# Antibody Fv swaps against a Parasphingorhabdus VOC family protein

Target, a VOC family protein from Parasphingorhabdus (possibly a single domain of it): MITGLHHVQLAMPEAGEEQAREFYSELLDIPERTKPATLQANGGCWFEKEQVRVHLGIERDFRPAKKAHPAFQASDFHNLMEKLKNAGYRIQSAEPVDHHSRFFVNDPFGNRIEFINAESEF

Starting Fv: VH: QVQLVQSGAEVKKPGASVKVSCKASGYKFTLRRRNWVRQAPRQGLEWMGMIFPLIDDTRYAQKFKDRVTMTRDTSTSTVYMELSSLRSEDTAVYYCARNPAVSDPDDQDYWGQGTLVTVSS VL: DIVMTQTPLSLSVTPGQPASISCRSSESLQLLLGLTYLYWYLHKPGQPPQLLIYLASKRDSGVPDRFSGSGSGTDFTLKISRVEAEDVGVYYCMQDDDDPQTFGGGTKVEIK

Co-folded model of the target and the binder:
Amino acid sequence: MITGLHHVQLAMPEAGEEQAREFYSELLDIPERTKPATLQANGGCWFEKEQVRVHLGIERDFRPAKKAHPAFQASDFHNLMEKLKNAGYRIQSAEPVDHHSRFFVNDPFGNRIEFINAESEF
Amino acid sequence: QVQLVQSGAEVKKPGASVKVSCKASGYKFTLRRRNWVRQAPRQGLEWMGMIFPLIDDTRYAQKFKDRVTMTRDTSTSTVYMELSSLRSEDTAVYYCARNPAVSDPDDQDYWGQGTLVTVSS
Amino acid sequence: DIVMTQTPLSLSVTPGQPASISCRSSESLQLLLGLTYLYWYLHKPGQPPQLLIYLASKRDSGVPDRFSGSGSGTDFTLKISRVEAEDVGVYYCMQDDDDPQTFGGGTKVEIK
Repeated sequence: MITGLHHVQLAMPEAGEEQAREFYSELLDIPERTKPATLQANGGCWFEKEQVRVHLGIERDFRPAKKAHPAFQASDFHNLMEKLKNAGYRIQSAEPVDHHSRFFVNDPFGNRIEFINAESEF
Repeated sequence: QVQLVQSGAEVKKPGASVKVSCKASGYKFTLRRRNWVRQAPRQGLEWMGMIFPLIDDTRYAQKFKDRVTMTRDTSTSTVYMELSSLRSEDTAVYYCARNPAVSDPDDQDYWGQGTLVTVSS
Repeated sequence: DIVMTQTPLSLSVTPGQPASISCRSSESLQLLLGLTYLYWYLHKPGQPPQLLIYLASKRDSGVPDRFSGSGSGTDFTLKISRVEAEDVGVYYCMQDDDDPQTFGGGTKVEIK
């Protein structure tokens, strides 16, 4: 039986590692984890904090999906949104889900990322 | 401590171009957009555009979009604003800024010292 | 583009007296998830603009508490409870709710 979500796999173009670190580690505060040696042949970066696991793999001819995206729960939600806006990311608001505010940004590679306020509005 | 240091004053003739530099120190320069704002004599503040250095994304005010180019050099933590086809009304003090501030106390509002560009015959 | 209209154009104030500056936007500024991207700057000759108020009502670090911002929607106010000599300059409201950033026309504050 499925018991949980282990990680999310995203893709990026070649030489995207520094941009991935700036977004996922510096801004989102998900520290980079060194990949096991047996998996390093494919390149890419892993970012892990507690139960949050995000893997960025290199994909030749990378094109981001237009609709498919992960959604992250965020604490300190408005501060995170301000940090992303002031970094230069375009914030795309959307209707709340179950009384939780949310917004979207595209990561540096164009991957669509959803952020949901961990705290209920009501 | 965060600093934005701009290039020195310039005198130009109509029809020339000017390129103003803005060097960042005291923070990771790719993490924050840079805005360019100018003030002509006896006039208000006017936004010209911005650059997001991480991905080299630029947005220009409609008034300037055909004459302005903003670039960056990540190796020197420097952004540039180039304005072409200069006119006398382009005489102004040009500012680069890491603005506006947010609620995080480490994410403060910083401006360069300004660069006077004088356009005259 | 969002047009920002400031009033008055100038104020001449006796030291220690209050001052009030109004800023009206052509469109509501409260639509990005309940945050209002409205800012107040003081610009003194020979210096870069200095931020006073961010997000309509929050004072920037080091700004004296005699400065306060208020308002929502299209109507915003900067108040100086007791004007001092160092407060002389031109005050600008600015919105960063939508591109381009736009500034008000400015309000010159002078001491009598």

The site took in two helical stretches of the target and the neighboring loops. One stretch was acidic, with Glu18, Glu22 and Glu26. The other ran from Phe77 to Ala87, mixing nonpolar Met81 with Glu82, Lys85 and Asn86, and led into a loop carrying Gly88 to Ile91.

Antibody residues are marked VH or VL and numbered sequentially along each chain; unmarked residues belong to the target. Every structure and every verdict on binding here came from computation, not from experiment. Each design was compared with its parent, the best design up to that point.

## CDR-L1 and the VH loops, from His78 to Ile91

VL Leu35Asp made the Fv far less likely to bind, by the model. In the parent, this CDR-L1 leucine lay against His78 and Met81, whereas with aspartate the complex could not be placed reliably. A short, charged side chain was probably a poor cover for methionine and the face of a histidine ring, since burying a carboxylate strips it of water.

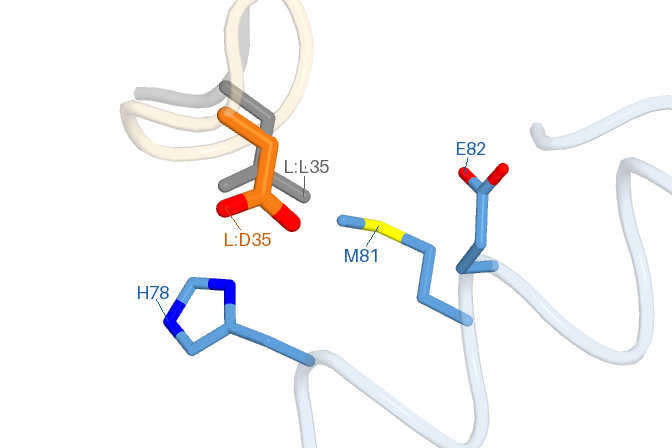
VL Leu35Asp, with the old side chain in gray, the new one in orange, and target His78, Met81 and Glu82 in blue. The close-ups each come from a single predicted structure, whose polar contacts are dashed; a bond that most other predictions lack is treated as absent in the text.

With VH Arg32Val, the predicted chance of binding was about the same, and the swap was not kept. The CDR-H1 arginine had rested on Asn86, while valine only grazed Asn86 and Ala87. Elsewhere, VL Tyr37 gained contact with Glu82, and VH Ser103 lost its backbone hydrogen bond to that residue. Neither the length nor the charge of this arginine seemed essential.

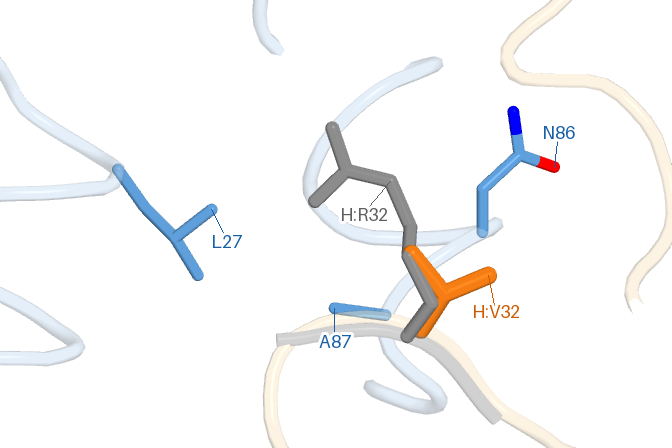
VH Arg32Val beside target Leu27, Asn86 and Ala87.

The model rated VH Gln108Thr, in CDR-H3, about as likely to bind as the parent, which stayed in place. Neither side chain kept a consistent hold on the target. New contacts appeared nearby, with VH Arg33 against Ala87, VH Pro100 against Asn86, and a backbone hydrogen bond between VH Ala101 and Asn86, but they brought no clear benefit.

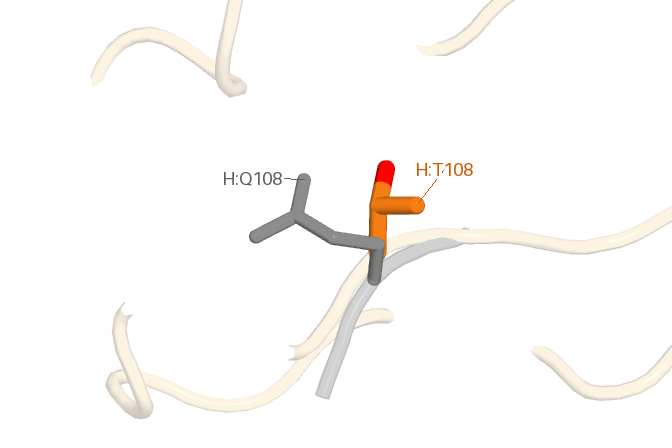
VH Gln108Thr, with no target residue near enough to be drawn.

VL Leu32Ile was less likely to bind, by the model, and was dropped. The CDR-L1 leucine had reached Lys85 and Ile91, but isoleucine settled on Met81 instead. VL Leu35 lost Met81, VH Arg33 no longer leaned on Asn86, and the backbone hydrogen bond between VH Ser103 and Glu82 went, although VL Tyr37 picked up Glu82. Isoleucine branches closer to the backbone than leucine, and that difference in shape may have disturbed the fit.

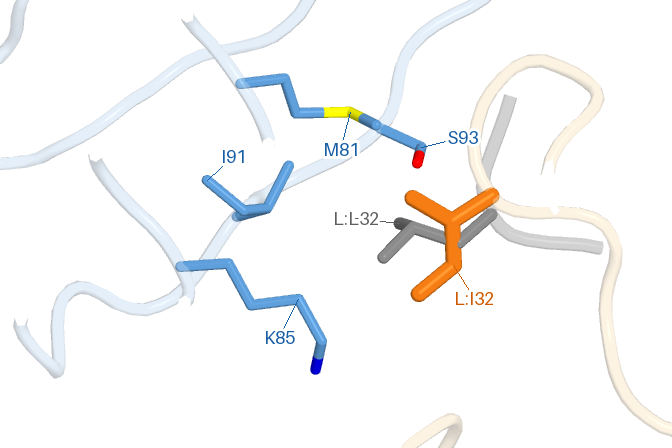
VL Leu32Ile among target Met81, Lys85, Ile91 and Ser93.

Reversing a CDR-H2 charge with VH Arg59Asp left the design far less likely to bind in the prediction. The arginine had hydrogen-bonded to the backbone of Gly88 and lain against Arg90, despite their shared positive charge. Aspartate might look a better partner for Arg90, yet it yielded no trustworthy bound structure. The arginine's reach and ability to donate a hydrogen bond probably outweighed the repulsion. The starting Fv remained the parent.

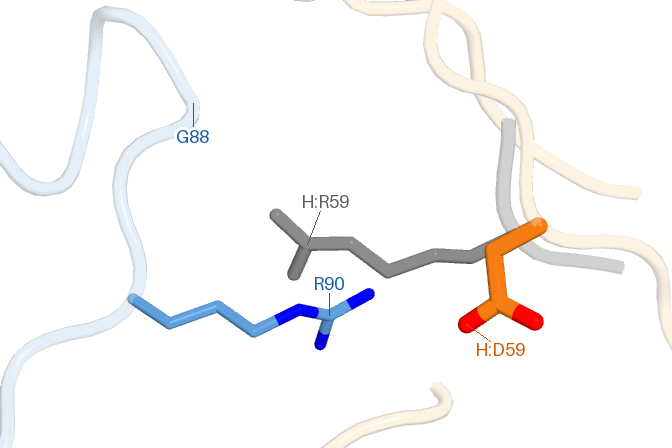
VH Arg59Asp next to target Gly88 and Arg90.

## CDR-H1 at the acidic helix, and the CDR3 loops

VH Leu31Arg made binding more likely, by the model, and this design became the parent. The CDR-H1 leucine had touched Glu22, Glu26 and Leu27. Arginine gave up Leu27 but stayed against the glutamates and formed salt bridges with them, which plausibly explained the gain: its long stem still covered the surface while its tip answered the negative charge. Farther away, VH Asp57 gained a salt bridge with Arg90. VH Arg33 lost its packing and backbone pairing with Asn86, and VL Leu33 lost its backbone hydrogen bond to His78.

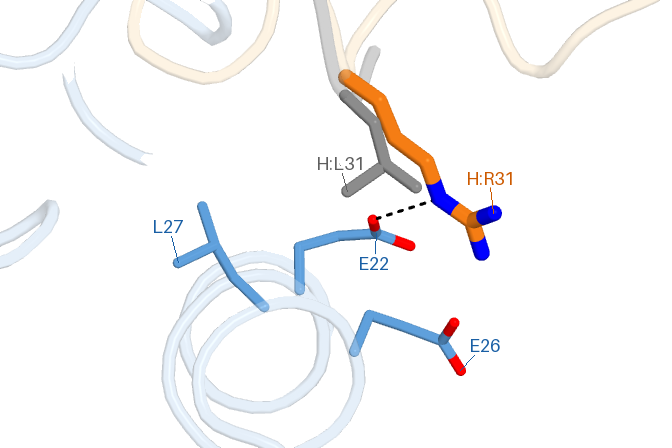
VH Leu31Arg facing target Glu22, Glu26 and Leu27.

On that parent, VL Asp99Phe was predicted to be far less likely to bind and was discarded. The CDR-L3 aspartate had made no lasting contact, and phenylalanine merely brushed Gly88. Across the interface, VH Lys28 lost its salt bridges with Glu18 and Glu22, and VH Arg31 came near the like charge of Lys83. Hydrogen bonds gained between VH Ser103 and Glu82 and between VL Leu33 and His78 did not compensate. The bulky ring may have shifted how the whole Fv sat.

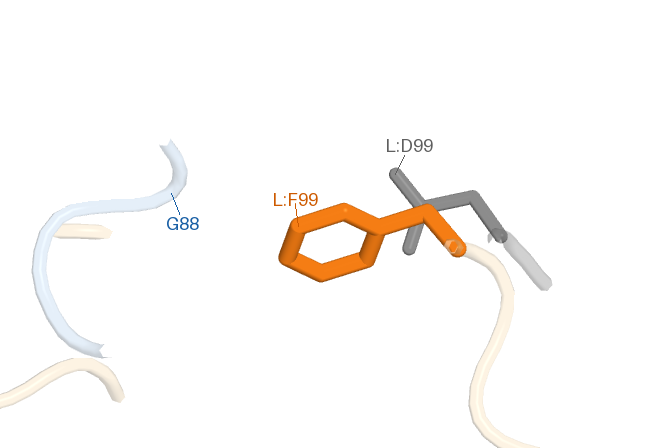
VL Asp99Phe near target Gly88, with the old binder laid onto the new pose.

The CDR-H3 swap VH Val102Ser gave a design more likely to bind, by the model, and was carried forward alongside VH Leu31Arg. Serine sat against Glu82 just as valine had. The differences lay elsewhere: neighboring VH Ser103 gained a hydrogen bond to Glu82, and VL Leu33 recovered its backbone hydrogen bond to His78. A smaller, polar residue may have suited the carboxylate better and let the loop settle around it.

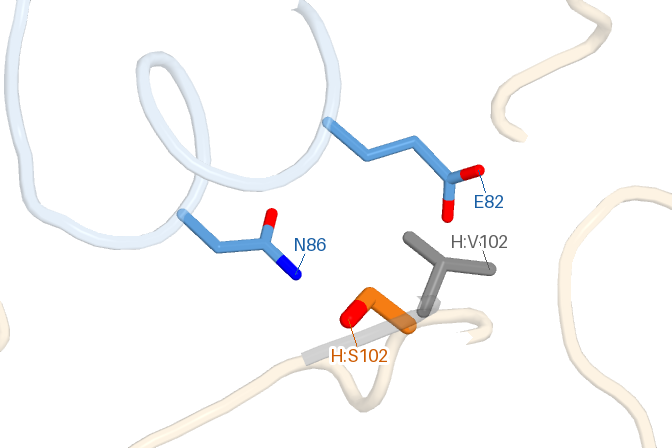
VH Val102Ser with target Glu82 and Asn86.

VL Asp99Phe, repeated on the new parent, again came out far less likely to bind in the model. The aspartate still had no steady partner on the target, and this time the phenylalanine variant gave no dependable pose. Direct contacts did not explain the loss, though the aspartate may have supported the loop's shape or the local charge balance.

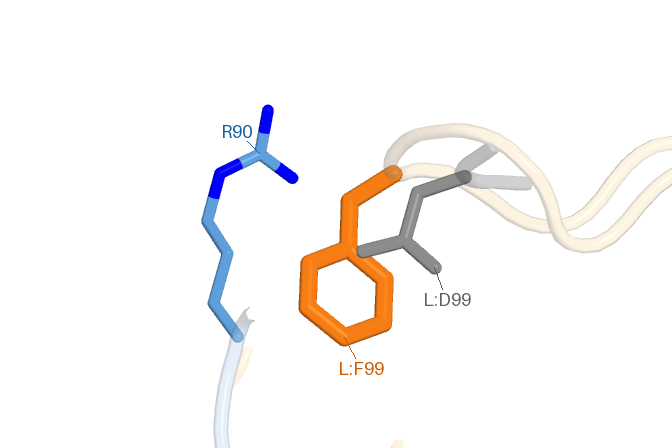
VL Asp99Phe near target Arg90.

VH Arg31Phe made the Fv far less likely to bind, by the model, so arginine stayed. The salt bridges and packing with Glu22 and Glu26 disappeared, leaving the ring against Leu27 alone, and VL Leu32 lost contact with Lys85. Taken with the original leucine, this suggested that the position rewarded positive charge more than nonpolar bulk.

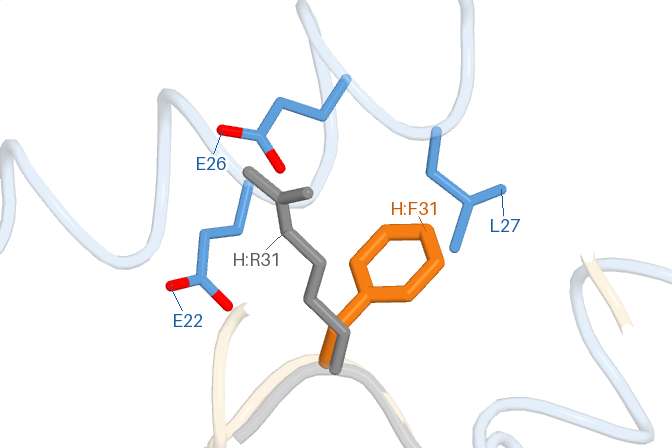
VH Arg31Phe facing target Glu22, Glu26 and Leu27.

Binding was also predicted to be far less likely with VH Asp107His, which was not kept. In the parent, this CDR-H3 aspartate hydrogen-bonded to Asn86, while histidine found no stable contact. VH Arg33 came away from Ala87, VH Ser103 lost its backbone hydrogen bond to Glu82, and VH Ser102 exchanged packing on Glu82 for a hydrogen bond. The small carboxylate probably helped to position the loop along the helix.

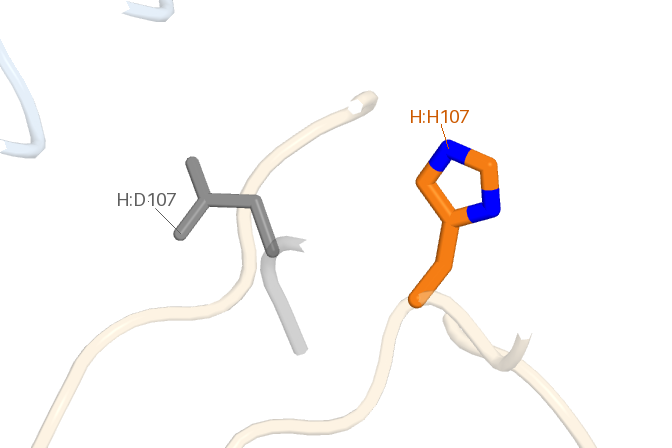
VH Asp107His, with the old binder laid onto the new pose and no target residue close enough to be drawn.

## The VL loops and CDR-H3 along the Met81 helix

VL Leu32Ile, now on the parent carrying VH Leu31Arg + VH Val102Ser, left the modelled likelihood of binding about unchanged. Isoleucine again abandoned Lys85 and Ile91, this time for Met81 and Phe103. VL Leu33 lost those same partners, while VL Leu31 took over Ile91. The loop seemed to share out the nonpolar surface differently, which may be why the swap cost less than before. Leucine was retained.

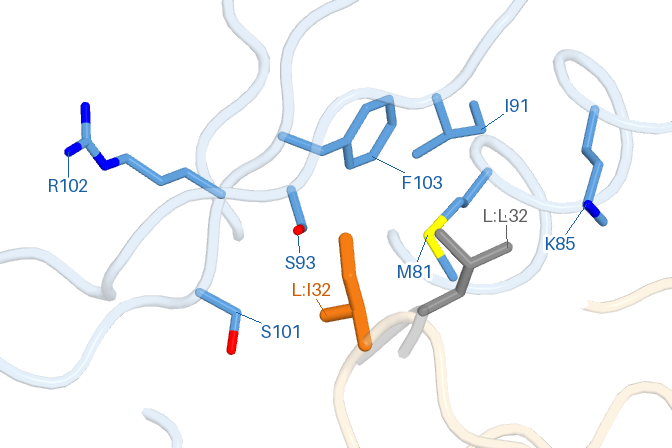
VL Leu32Ile among target residues including Met81, Lys85, Ile91 and Phe103.

By the model, VL Asp97Glu was about as likely to bind as its parent and was not adopted. The CDR-L3 aspartate had only skimmed Lys85, whereas the glutamate variant formed a backbone hydrogen bond with it. The charge was conserved, and the new bond may have done little more than replace one to water.

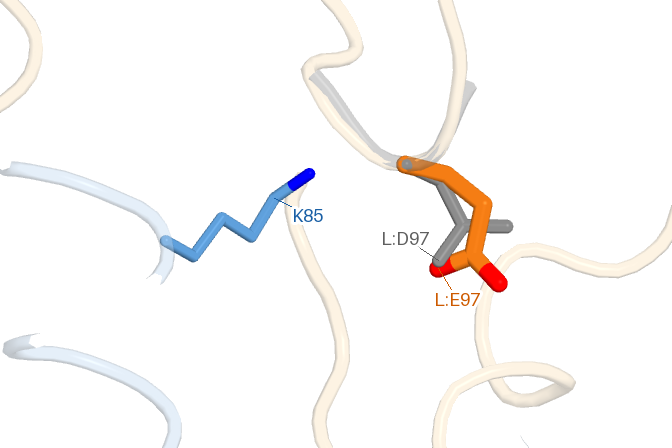
VL Asp97Glu beside target Lys85.

VH Asp104Glu likewise made predicted binding neither clearly more nor less likely, and the parent stood. The CDR-H3 aspartate had scarcely reached Asn79 and Lys83. The longer glutamate lay against both and hydrogen-bonded to Asn79, but VL Leu32 lost Ile91, possibly cancelling the local gain.

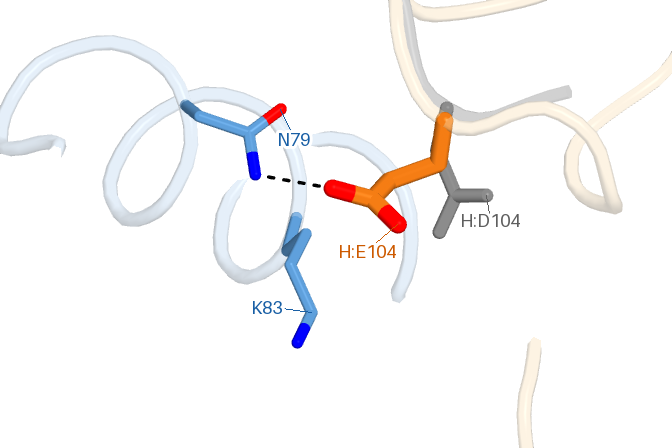
VH Asp104Glu beside target Asn79 and Lys83.

## The whole interface

The best design was VH Leu31Arg + VH Val102Ser. By the model, it was far more likely to bind than the starting Fv, and its interface was predicted with confidence.

Final Fv: VH: QVQLVQSGAEVKKPGASVKVSCKASGYKFTRRRRNWVRQAPRQGLEWMGMIFPLIDDTRYAQKFKDRVTMTRDTSTSTVYMELSSLRSEDTAVYYCARNPASSDPDDQDYWGQGTLVTVSS VL: DIVMTQTPLSLSVTPGQPASISCRSSESLQLLLGLTYLYWYLHKPGQPPQLLIYLASKRDSGVPDRFSGSGSGTDFTLKISRVEAEDVGVYYCMQDDDDPQTFGGGTKVEIK

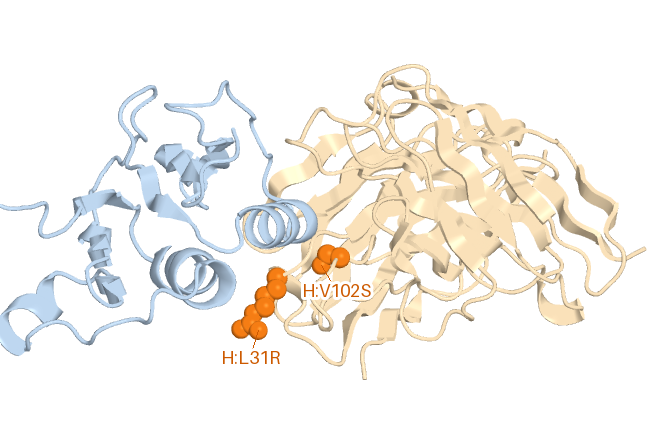
The whole final complex, with the target in pale blue, the binder in pale orange, and the side chains changed by VH Leu31Arg + VH Val102Ser as orange spheres.

At the acidic helix, the predictions favored long, positive side chains, with VH Arg31 pairing with Glu22 and Glu26, and VH Lys28 with Glu18 and Glu22. Around Glu82 and Asn86, they favored small polar residues in CDR-H3: VH Ser102, VH Ser103 and VH Asp107. The surface around Met81, Ile91 and Phe103 suited the nonpolar side chains of VL Leu32, VL Leu33 and VL Leu35, while the Gly88 backbone suited a long hydrogen-bond donor, VH Arg59. VH Arg33 and VH Phe52 covered Ala87 and Gly88, but like VH Lys28, VH Ser103 and VL Leu33 they were never swapped, so their roles rested on modelled contacts alone.

The changes to avoid, by the model, were aspartate in place of VL Leu35 or VH Arg59, phenylalanine in place of VH Arg31 or VL Asp99, and histidine in place of VH Asp107. Lengthening the acidic side chains of VL Asp97 or VH Asp104 added local contacts without making predicted binding more likely.